The target was an acyl-CoA hydrolase from Gammaproteobacteria.

Target sequence: MITQAAKPVSVSAIHDHTYKIFPNDLNSTETVFGGLIMATLDRVASVVAERHSGKSCVTASVDAMHFLKPAKRGDILIFQASINRSWQTSMEVGVRVLAEDYRTGDRRHMVSAYFTFVATDENGVKTSVPQVIAETEDEKRRYQEAGDRRDRRRQEAEARRSRK

Starting minibinder sequence: MKKLTLEEAKELARAMKEYVEYDSSSVEPARYPDGTEVYFIILEKDDGTMHAMPNEVEIDINKILKAVFKGKDLTNAELFDAIEEFVYGDD

Predicted starting complex, target first:
Amino acid sequence: MITQAAKPVSVSAIHDHTYKIFPNDLNSTETVFGGLIMATLDRVASVVAERHSGKSCVTASVDAMHFLKPAKRGDILIFQASINRSWQTSMEVGVRVLAEDYRTGDRRHMVSAYFTFVATDENGVKTSVPQVIAETEDEKRRYQEAGDRRDRRRQEAEARRSRK
Amino acid sequence: MKKLTLEEAKELARAMKEYVEYDSSSVEPARYPDGTEVYFIILEKDDGTMHAMPNEVEIDINKILKAVFKGKDLTNAELFDAIEEFVYGDD
């Protein structure tokens, strides 16, 4: 059994993955397809999970995704992701998207979500991940809140199973 | 890993909605930046709570559960429970 040293949030975080919106990215109402955002977030968040774990990761779920503000033609999308917390073989990565008006530099908070990843070895078997070191007050808050979300999910799952 | 077809993803979405008591379900087609196709299985509550997952599931869980069920294929509800145990089980 190999024990990995804990890692700070900062060593895996992505702060500024940019994508410019083109006409093909828009639906008939001139807003960005939600699937484009989800797929891009999945890839960006998976990089964070892979950096933290050093292992291949699979996306298990996406929670609490809310599209707060639309993006427009010509906007620059800024994808941000950082690890909130890890457990034995799983990690929660918090993500958000800002839409930047390239003319003014004004930024709007477009989307946020929580991605759960499971780390796997070369045989596809779940494998251990390092613990997370939360350093800033925001990182400590996200660390605690991730634990609360996981506890609620486990309580809900147990309730469903007990009714069977 | 098993990659669900569009029809399998729709069946799983409907089963998950009923099993986990969400208000609506859908499948959203998408394309990753590298061009790879994906279907997102989406569950929503009326309060705006959303849960999503891509259409790729861990195939090794299916092998274990087939052995337990004596070679029967899992229902979509049973598959969801197995995925949830894989993700949130402490083992």

All structures and binding effects described here were computed rather than measured.

## Variant 1: position 88

Against the target, Tyr88Phe made for an essentially unchanged binder in the prediction. Tyr88, in the binder's third helix, had hydrogen-bonded to target Ser61 and Arg153 and, through its backbone, to Arg150 and Arg154. Phenylalanine lost those bonds but still lay against target Thr116, Arg150 and Arg153, and binder Asp91 came up against Arg150. The hydroxyl therefore seemed dispensable. The starting design remained the reference, the best so far.

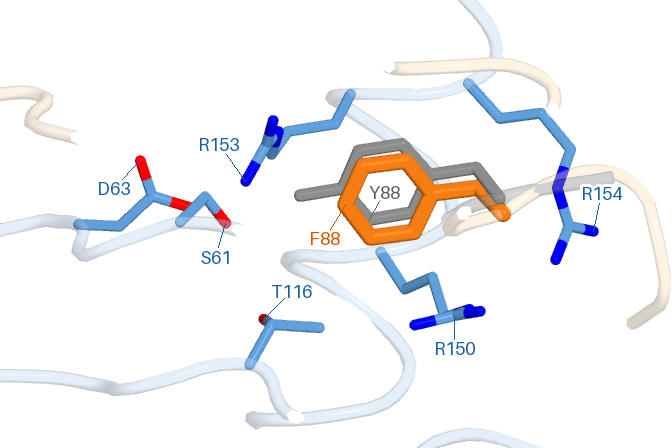
Tyr88Phe near target Ser61, Thr116, Arg150, Arg153 and Arg154, with the old side chain gray, the new one orange and target residues blue. These views use one predicted model apiece and draw its polar contacts as dashes; the text counts only contacts that most of the models share.

## Variant 2: position 56

Introduced into the reference, Glu56Tyr produced no net change in predicted binding. Glu56, on the binder's third strand, had made no consistent contact, whereas tyrosine hydrogen-bonded to target Asp42. Elsewhere some contacts formed and others lapsed, including a backbone hydrogen bond from binder Gly48 to target His66. Gains and losses may have cancelled, and the change was not kept.

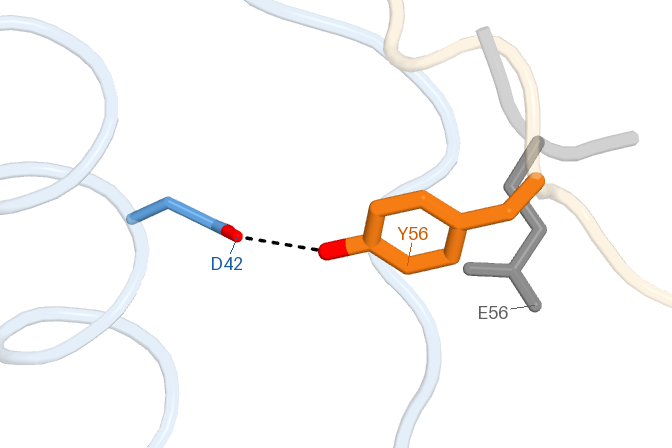
Glu56Tyr beside target Asp42.

## Variant 3: positions 31, 61, 85 and 88

Once Arg31Glu + Ile61Leu + Glu85Asp + Tyr88Phe was in the sequence, predicted affinity was higher. Binder residue 31 only grazed target Ala39 in either form, and loop residue 61 stayed off the interface. Asp85 preserved the salt bridge to target Arg161, which binder Asp81 now joined, while Phe88 kept the ring contacts without the hydroxyl's bonds. The third helix also gained contacts with target Arg160 and Lys164, so it may have seated better, though no single change could be credited. This variant became the reference.

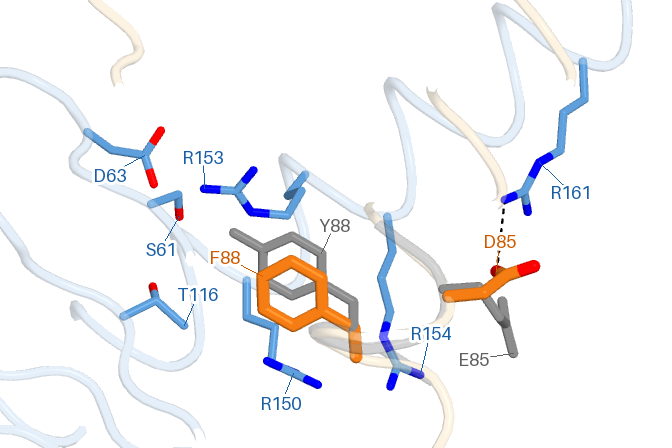
Tyr88Phe and Glu85Asp with target Ser61, Thr116, Arg150, Arg153, Arg154 and Arg161.

## Variant 4: position 63

With Lys63Phe, the binder was predicted to hold the target more loosely. Neither residue, in the binder's second helix, made steady contact with the target. Binder Ala77 slipped from target Lys164, and Asp91 lost a hydrogen bond to the backbone of target Thr89. The effect appeared indirect, with no local contact to explain it, and Lys63 stayed.

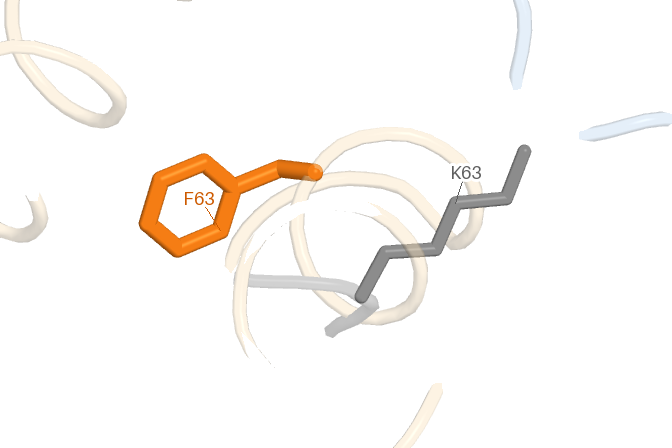
Lys63Phe, with the old binder laid onto the new pose and no target residue close enough to draw.

## Variant 5: position 40

Phe40Leu made for a much worse binder in the model. Phe40, on the binder's second strand, had rested on Met38 and Ala39 in a target helix, and with leucine the complex could not be placed reliably. Leucine is hydrophobic too, so the site probably needed the ring's size and flat shape. Phe40 was retained.

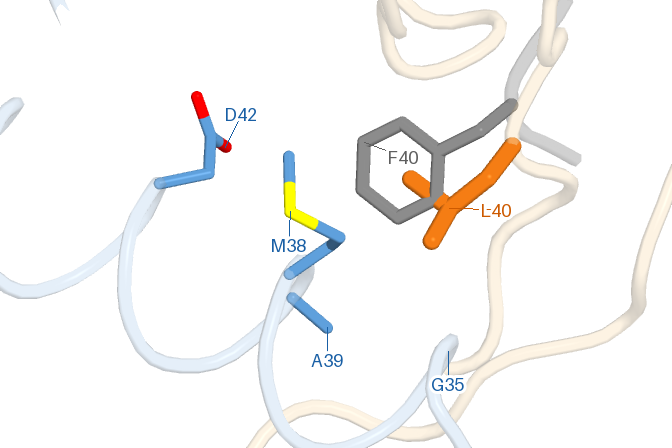
Phe40Leu with target Gly35, Met38, Ala39 and Asp42.

## Variant 6: position 32

Tyr32Asn produced a large loss in predicted binding. From the binder's first strand, Tyr32 had lain across target Ala39, Asp42 and Arg43 and hydrogen-bonded to Asp42. The variant gave no dependable bound structure. Asparagine can hydrogen-bond, but it presumably lacked the reach and surface to cover this stretch of helix. The reference stood.

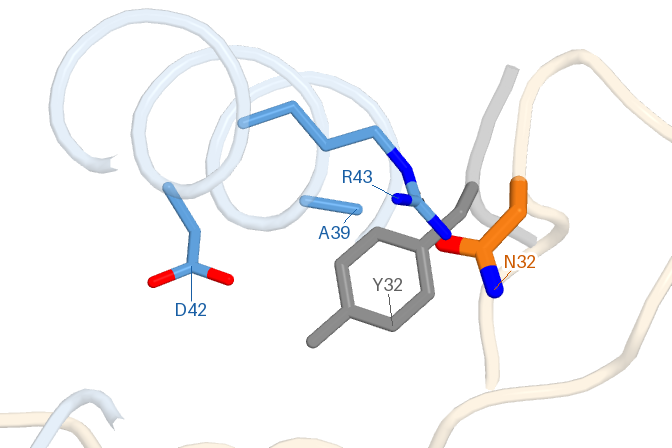
Tyr32Asn with target Ala39, Asp42 and Arg43.

## Variant 7: positions 19, 58, 86 and 88

With Tyr19Glu + Glu58Val + Phe86Glu + Phe88Asp in place, expected affinity was about the same. Binder Glu19 touched target Arg160 as tyrosine had, and Val58 only brushed target Val118. Glu86 traded ring contacts with target Val118 and Lys126 for a salt bridge to Lys126. Asp88 likewise exchanged packing for salt bridges to target Arg150 and Arg153. On this basic surface, charge pairing apparently made up for the lost rings, but the set brought no advantage and was dropped.

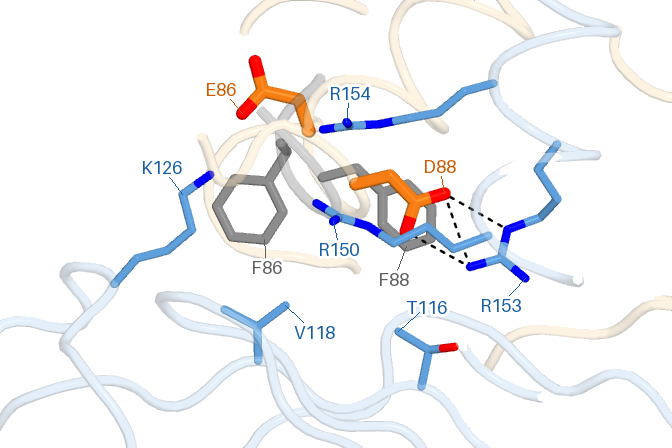
Phe88Asp and Phe86Glu with target Thr116, Val118, Lys126, Arg150, Arg153 and Arg154.

## Variant 8: position 52

The binder carrying Ala52Ile was predicted to bind more loosely. Ala52, on the third strand, had paired backbone to backbone with target Val62, and the variant's placement became uncertain. Isoleucine generally suits strands, so the likelier problem was bulk where the two chains had to lie close. Alanine was kept.

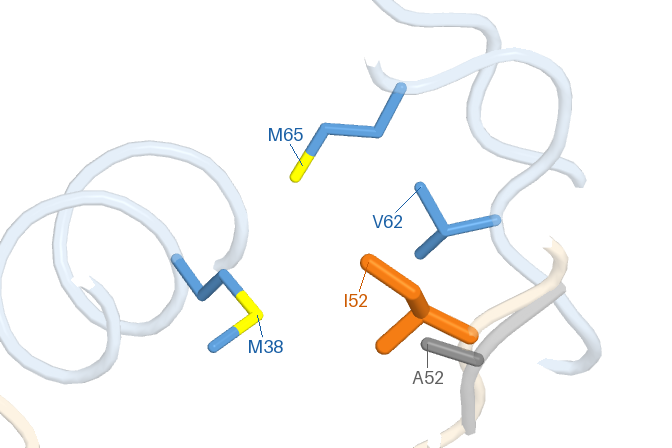
Ala52Ile with target Met38, Val62 and Met65.

## Variant 9: positions 20 and 55

Val20Ile + Asn55Leu made for a better binder, as modelled. Residue 20, in the binder's first helix, only skimmed target Arg160 before and after, and strand residue 55 had no steady contact. The differences lay elsewhere: binder Lys63 and Ile64 settled onto target Val58 and Ala60, and Asp81 added a backbone hydrogen bond to target Arg161, while binder Met1, Ala77 and Phe80 lost contacts. The more hydrophobic pair may have adjusted the binder's own packing. Both changes entered the new reference.

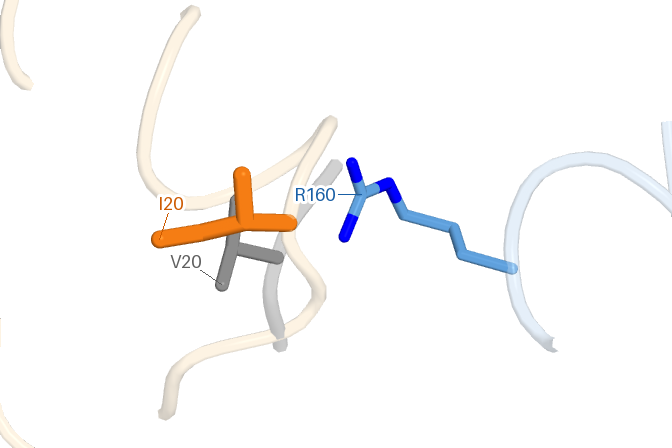
Val20Ile beside target Arg160.

## Variant 10: positions 28, 32, 51 and 88

Introducing Glu28Thr + Tyr32Glu + His51Arg + Phe88Asp sharply reduced predicted binding, and no reliable complex emerged. Binder Glu28 had hydrogen-bonded to the backbone of target Gly35, and His51 to target Asp63. Asp88 had been tolerated in other company, whereas losing Tyr32 had been damaging alone, and glutamate there would have faced the like charge of target Asp42. That made position 32 a plausible but unproven culprit. None of the changes was kept.

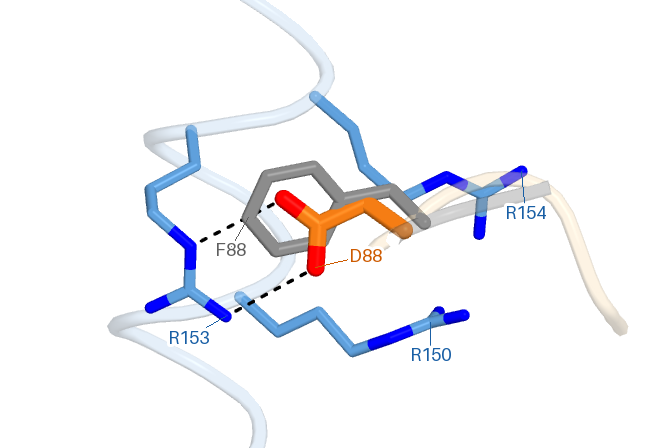
Phe88Asp with target Arg150, Arg153 and Arg154.

## Variant 11: positions 19 and 40

Once Tyr19Phe + Phe40Met was in the sequence, computed affinity was far lower, with no trustworthy binding arrangement. Binder Tyr19 had leaned on target Arg160 and Lys164, and phenylalanine preserved its ring. Suspicion fell more on flexible methionine replacing Phe40 over target Met38 and Ala39, although the pair was not separated. The reference was unchanged.

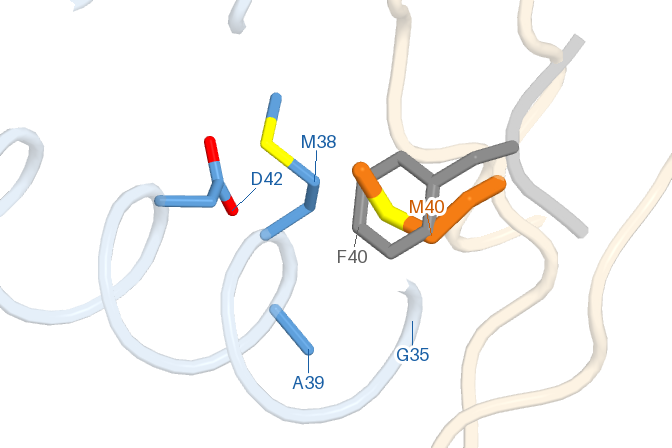
Phe40Met with target Gly35, Met38, Ala39 and Asp42.

## Variant 12: position 56

On the current reference, Glu56Tyr was predicted to bind the target much more tightly. Both glutamate and tyrosine merely grazed target Arg43, the hydrogen bond to target Asp42 from variant 2 was not seen, and binder Asp90 lost contact with target Thr89. These contacts did not explain the gain. The same change had been neutral in the starting design, so its value evidently depended on the surrounding sequence. This variant became the reference.

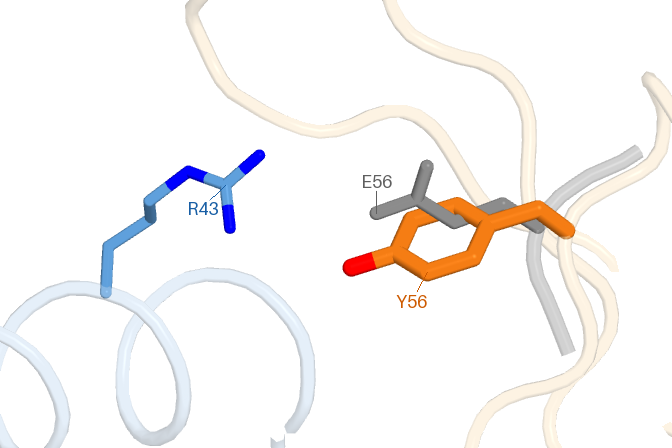
Glu56Tyr beside target Arg43.

## Variant 13: position 40

In this background, Phe40Leu made for a far worse predicted binder. This time the complex could be placed: leucine touched target Gly35 and Met38 but not Ala39, which the ring had covered. Binder Phe88 also gained contact with target Thr116 and lost its backbone hydrogen bond to Arg154. The result supported the idea that leucine filled the site incompletely, and Phe40 stayed.

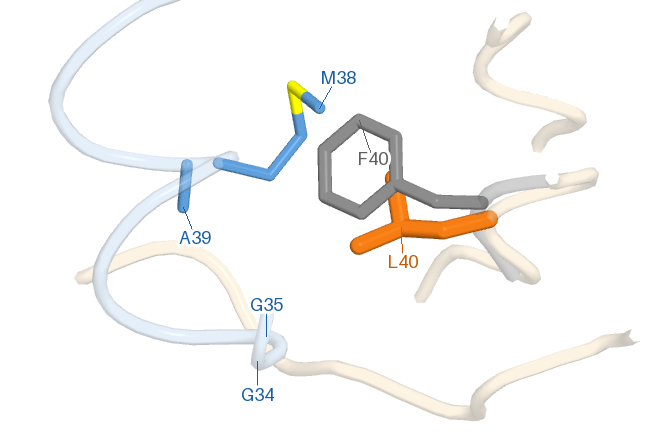
Phe40Leu with target Gly34, Gly35, Met38 and Ala39.

## Variant 14: positions 19, 40, 85 and 90

Tyr19Asp + Phe40Tyr + Asp85His + Asp90Asn produced a large loss in modelled binding and left the docking unresolved. The changes removed the Tyr19 ring from target Arg160, took away the acid paired with target Arg161, and neutralized binder Asp90, which had scarcely touched the target. Tyr40 kept a ring but may have pushed a hydroxyl into a snug, nonpolar site. The causes could not be separated, and the set was discarded.

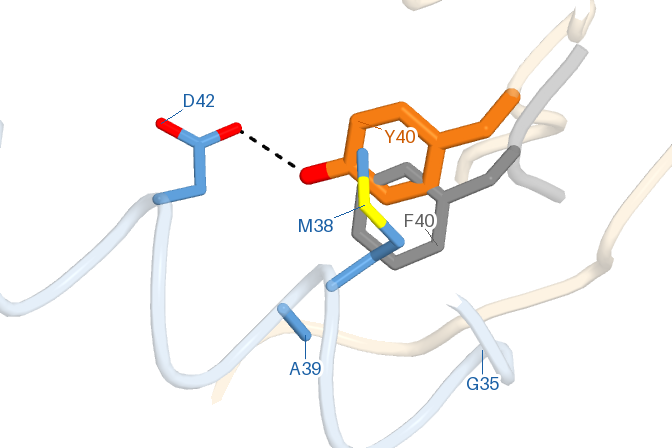
Phe40Tyr with target Gly35, Met38, Ala39 and Asp42.

## Variant 15: positions 21, 34, 63 and 90

With Glu21Tyr + Asp34Gln + Lys63Ser + Asp90Val, expected affinity was much lower, and no convincing complex formed in the model. Binder loop residues Glu21 and Asp34 had made salt bridges with target Arg163 and Arg43, respectively, and Lys63 had rested on target Val58. Stripping three acids from a binder facing an arginine-rich surface plausibly hurt, though no change was isolated. The reference stood.

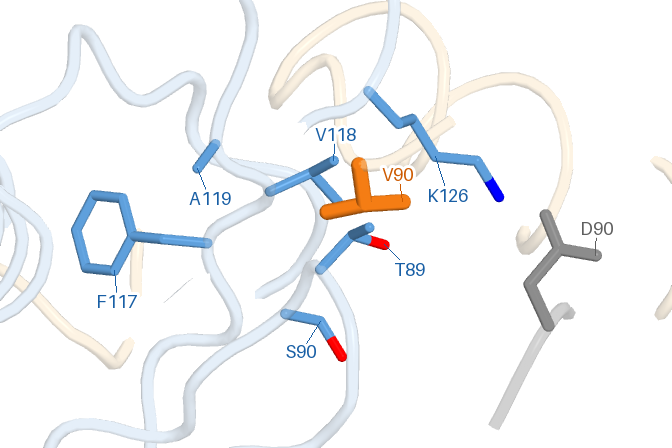
Asp90Val, with the variant laid onto the earlier design's pose, near target Thr89, Ser90, Val118 and Lys126.

## Variant 16: positions 84 and 87

The Glu84Asp + Val87Gln binder was predicted to bind far more loosely. In the third helix, Glu84 had bridged target Arg160 and Arg161; the shorter aspartate kept Arg160 and touched Ala157 but lost Arg161. Gln87 still met target Ala60 and added a hydrogen bond to Ser61. That bond may not have repaid the lost salt bridge or the cost of putting a polar group in valine's place. Neither change was kept.

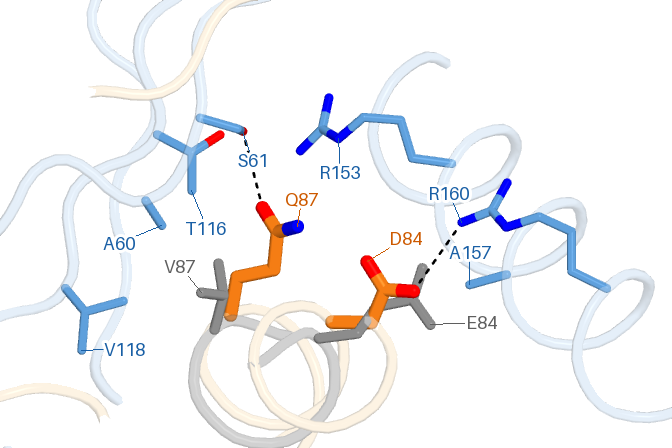
Val87Gln and Glu84Asp with target Ala60, Ser61, Val118, Ala157 and Arg160.

## Variant 17: position 28

Glu28Pro made for a much worse binder in the prediction, with no well-defined placement. Glu28 had nestled against target Gly34 and Gly35 and hydrogen-bonded to the Gly35 backbone. Proline has no carboxylate and no backbone amide hydrogen, so it could have both removed that bond and distorted the binder's first strand. Glu28 remained.

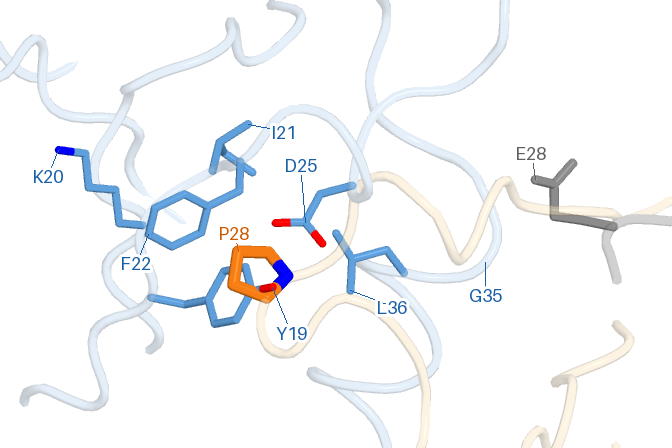
Glu28Pro, with the variant laid onto the earlier design's pose, near target Phe22, Asp25, Gly35 and Leu36.

## Variant 18: positions 19, 47, 56 and 88

Introduced into the reference, Tyr19Glu + Asp47Ser + Tyr56Trp + Phe88Gln produced a large loss in predicted binding, and the bound arrangement was uncertain. Binder Asp47 and Tyr56 had only brushed target His66 and Arg43, and Glu19 had been tolerated in variant 7. Gln88 offered target Arg150 and Arg153 neither a ring nor a negative charge, and tryptophan may have been too large at position 56. Either explanation remained conjecture, and the set was rejected.

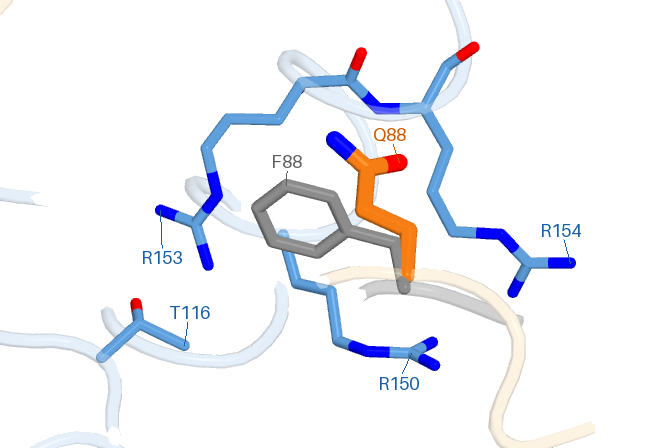
Phe88Gln with target Thr116, Arg150, Arg153 and Arg154.

## What the predictions favored

The best design was variant 12, which carried Val20Ile + Arg31Glu + Asn55Leu + Glu56Tyr + Ile61Leu + Glu85Asp + Tyr88Phe. It had a confidently modelled interface and was predicted to bind far better than the start.

Final sequence: MKKLTLEEAKELARAMKEYIEYDSSSVEPAEYPDGTEVYFIILEKDDGTMHAMPLYVEIDLNKILKAVFKGKDLTNAELFDAIEDFVFGDD

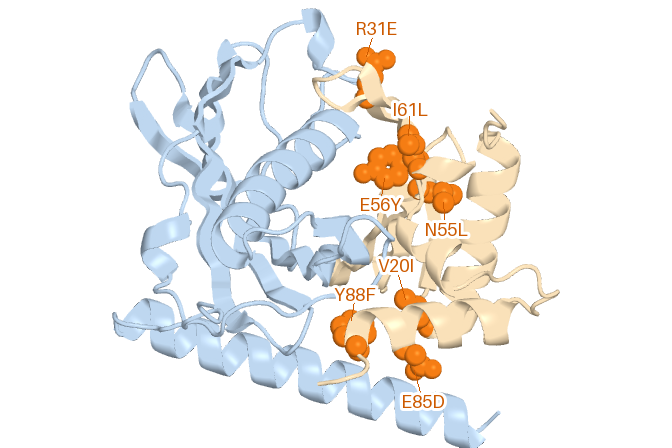
The final complex, with the target pale blue, the binder pale orange and side chains differing from the start as orange spheres.

Against the target helix spanning Gly35 to Arg43, the predictions favored binder Phe40 on Met38 and Ala39, Tyr32 reaching Asp42, Glu28 at Gly35 and an acid at position 34 for Arg43. Along the target's strand, binder Met50 and Ala52 paired with the backbone of Ala64 and Val62, His51 bonded to Asp63, and a small side chain was preferred at 52.

The target's basic surface was met by binder acids: Glu21 for Arg163, Asp81, Glu84 and Asp85 around Arg160 and Arg161, and Asp91 for Arg150 and Arg154. Binder positions 86 and 88 took rings or, in one combination, acids, with Val87 between them resting on target Ala60. The gains came from changes that largely conserved existing contacts or lay at the margins, notably Tyr56 in the later background.

The predictions argued against replacing Phe40 or Tyr32, adding bulk at 52, and placing proline at 28 or phenylalanine at 63. Less certainly, since those changes came in groups, they also disfavored removing the salt-bridging acids and shortening Glu84 while making position 87 polar.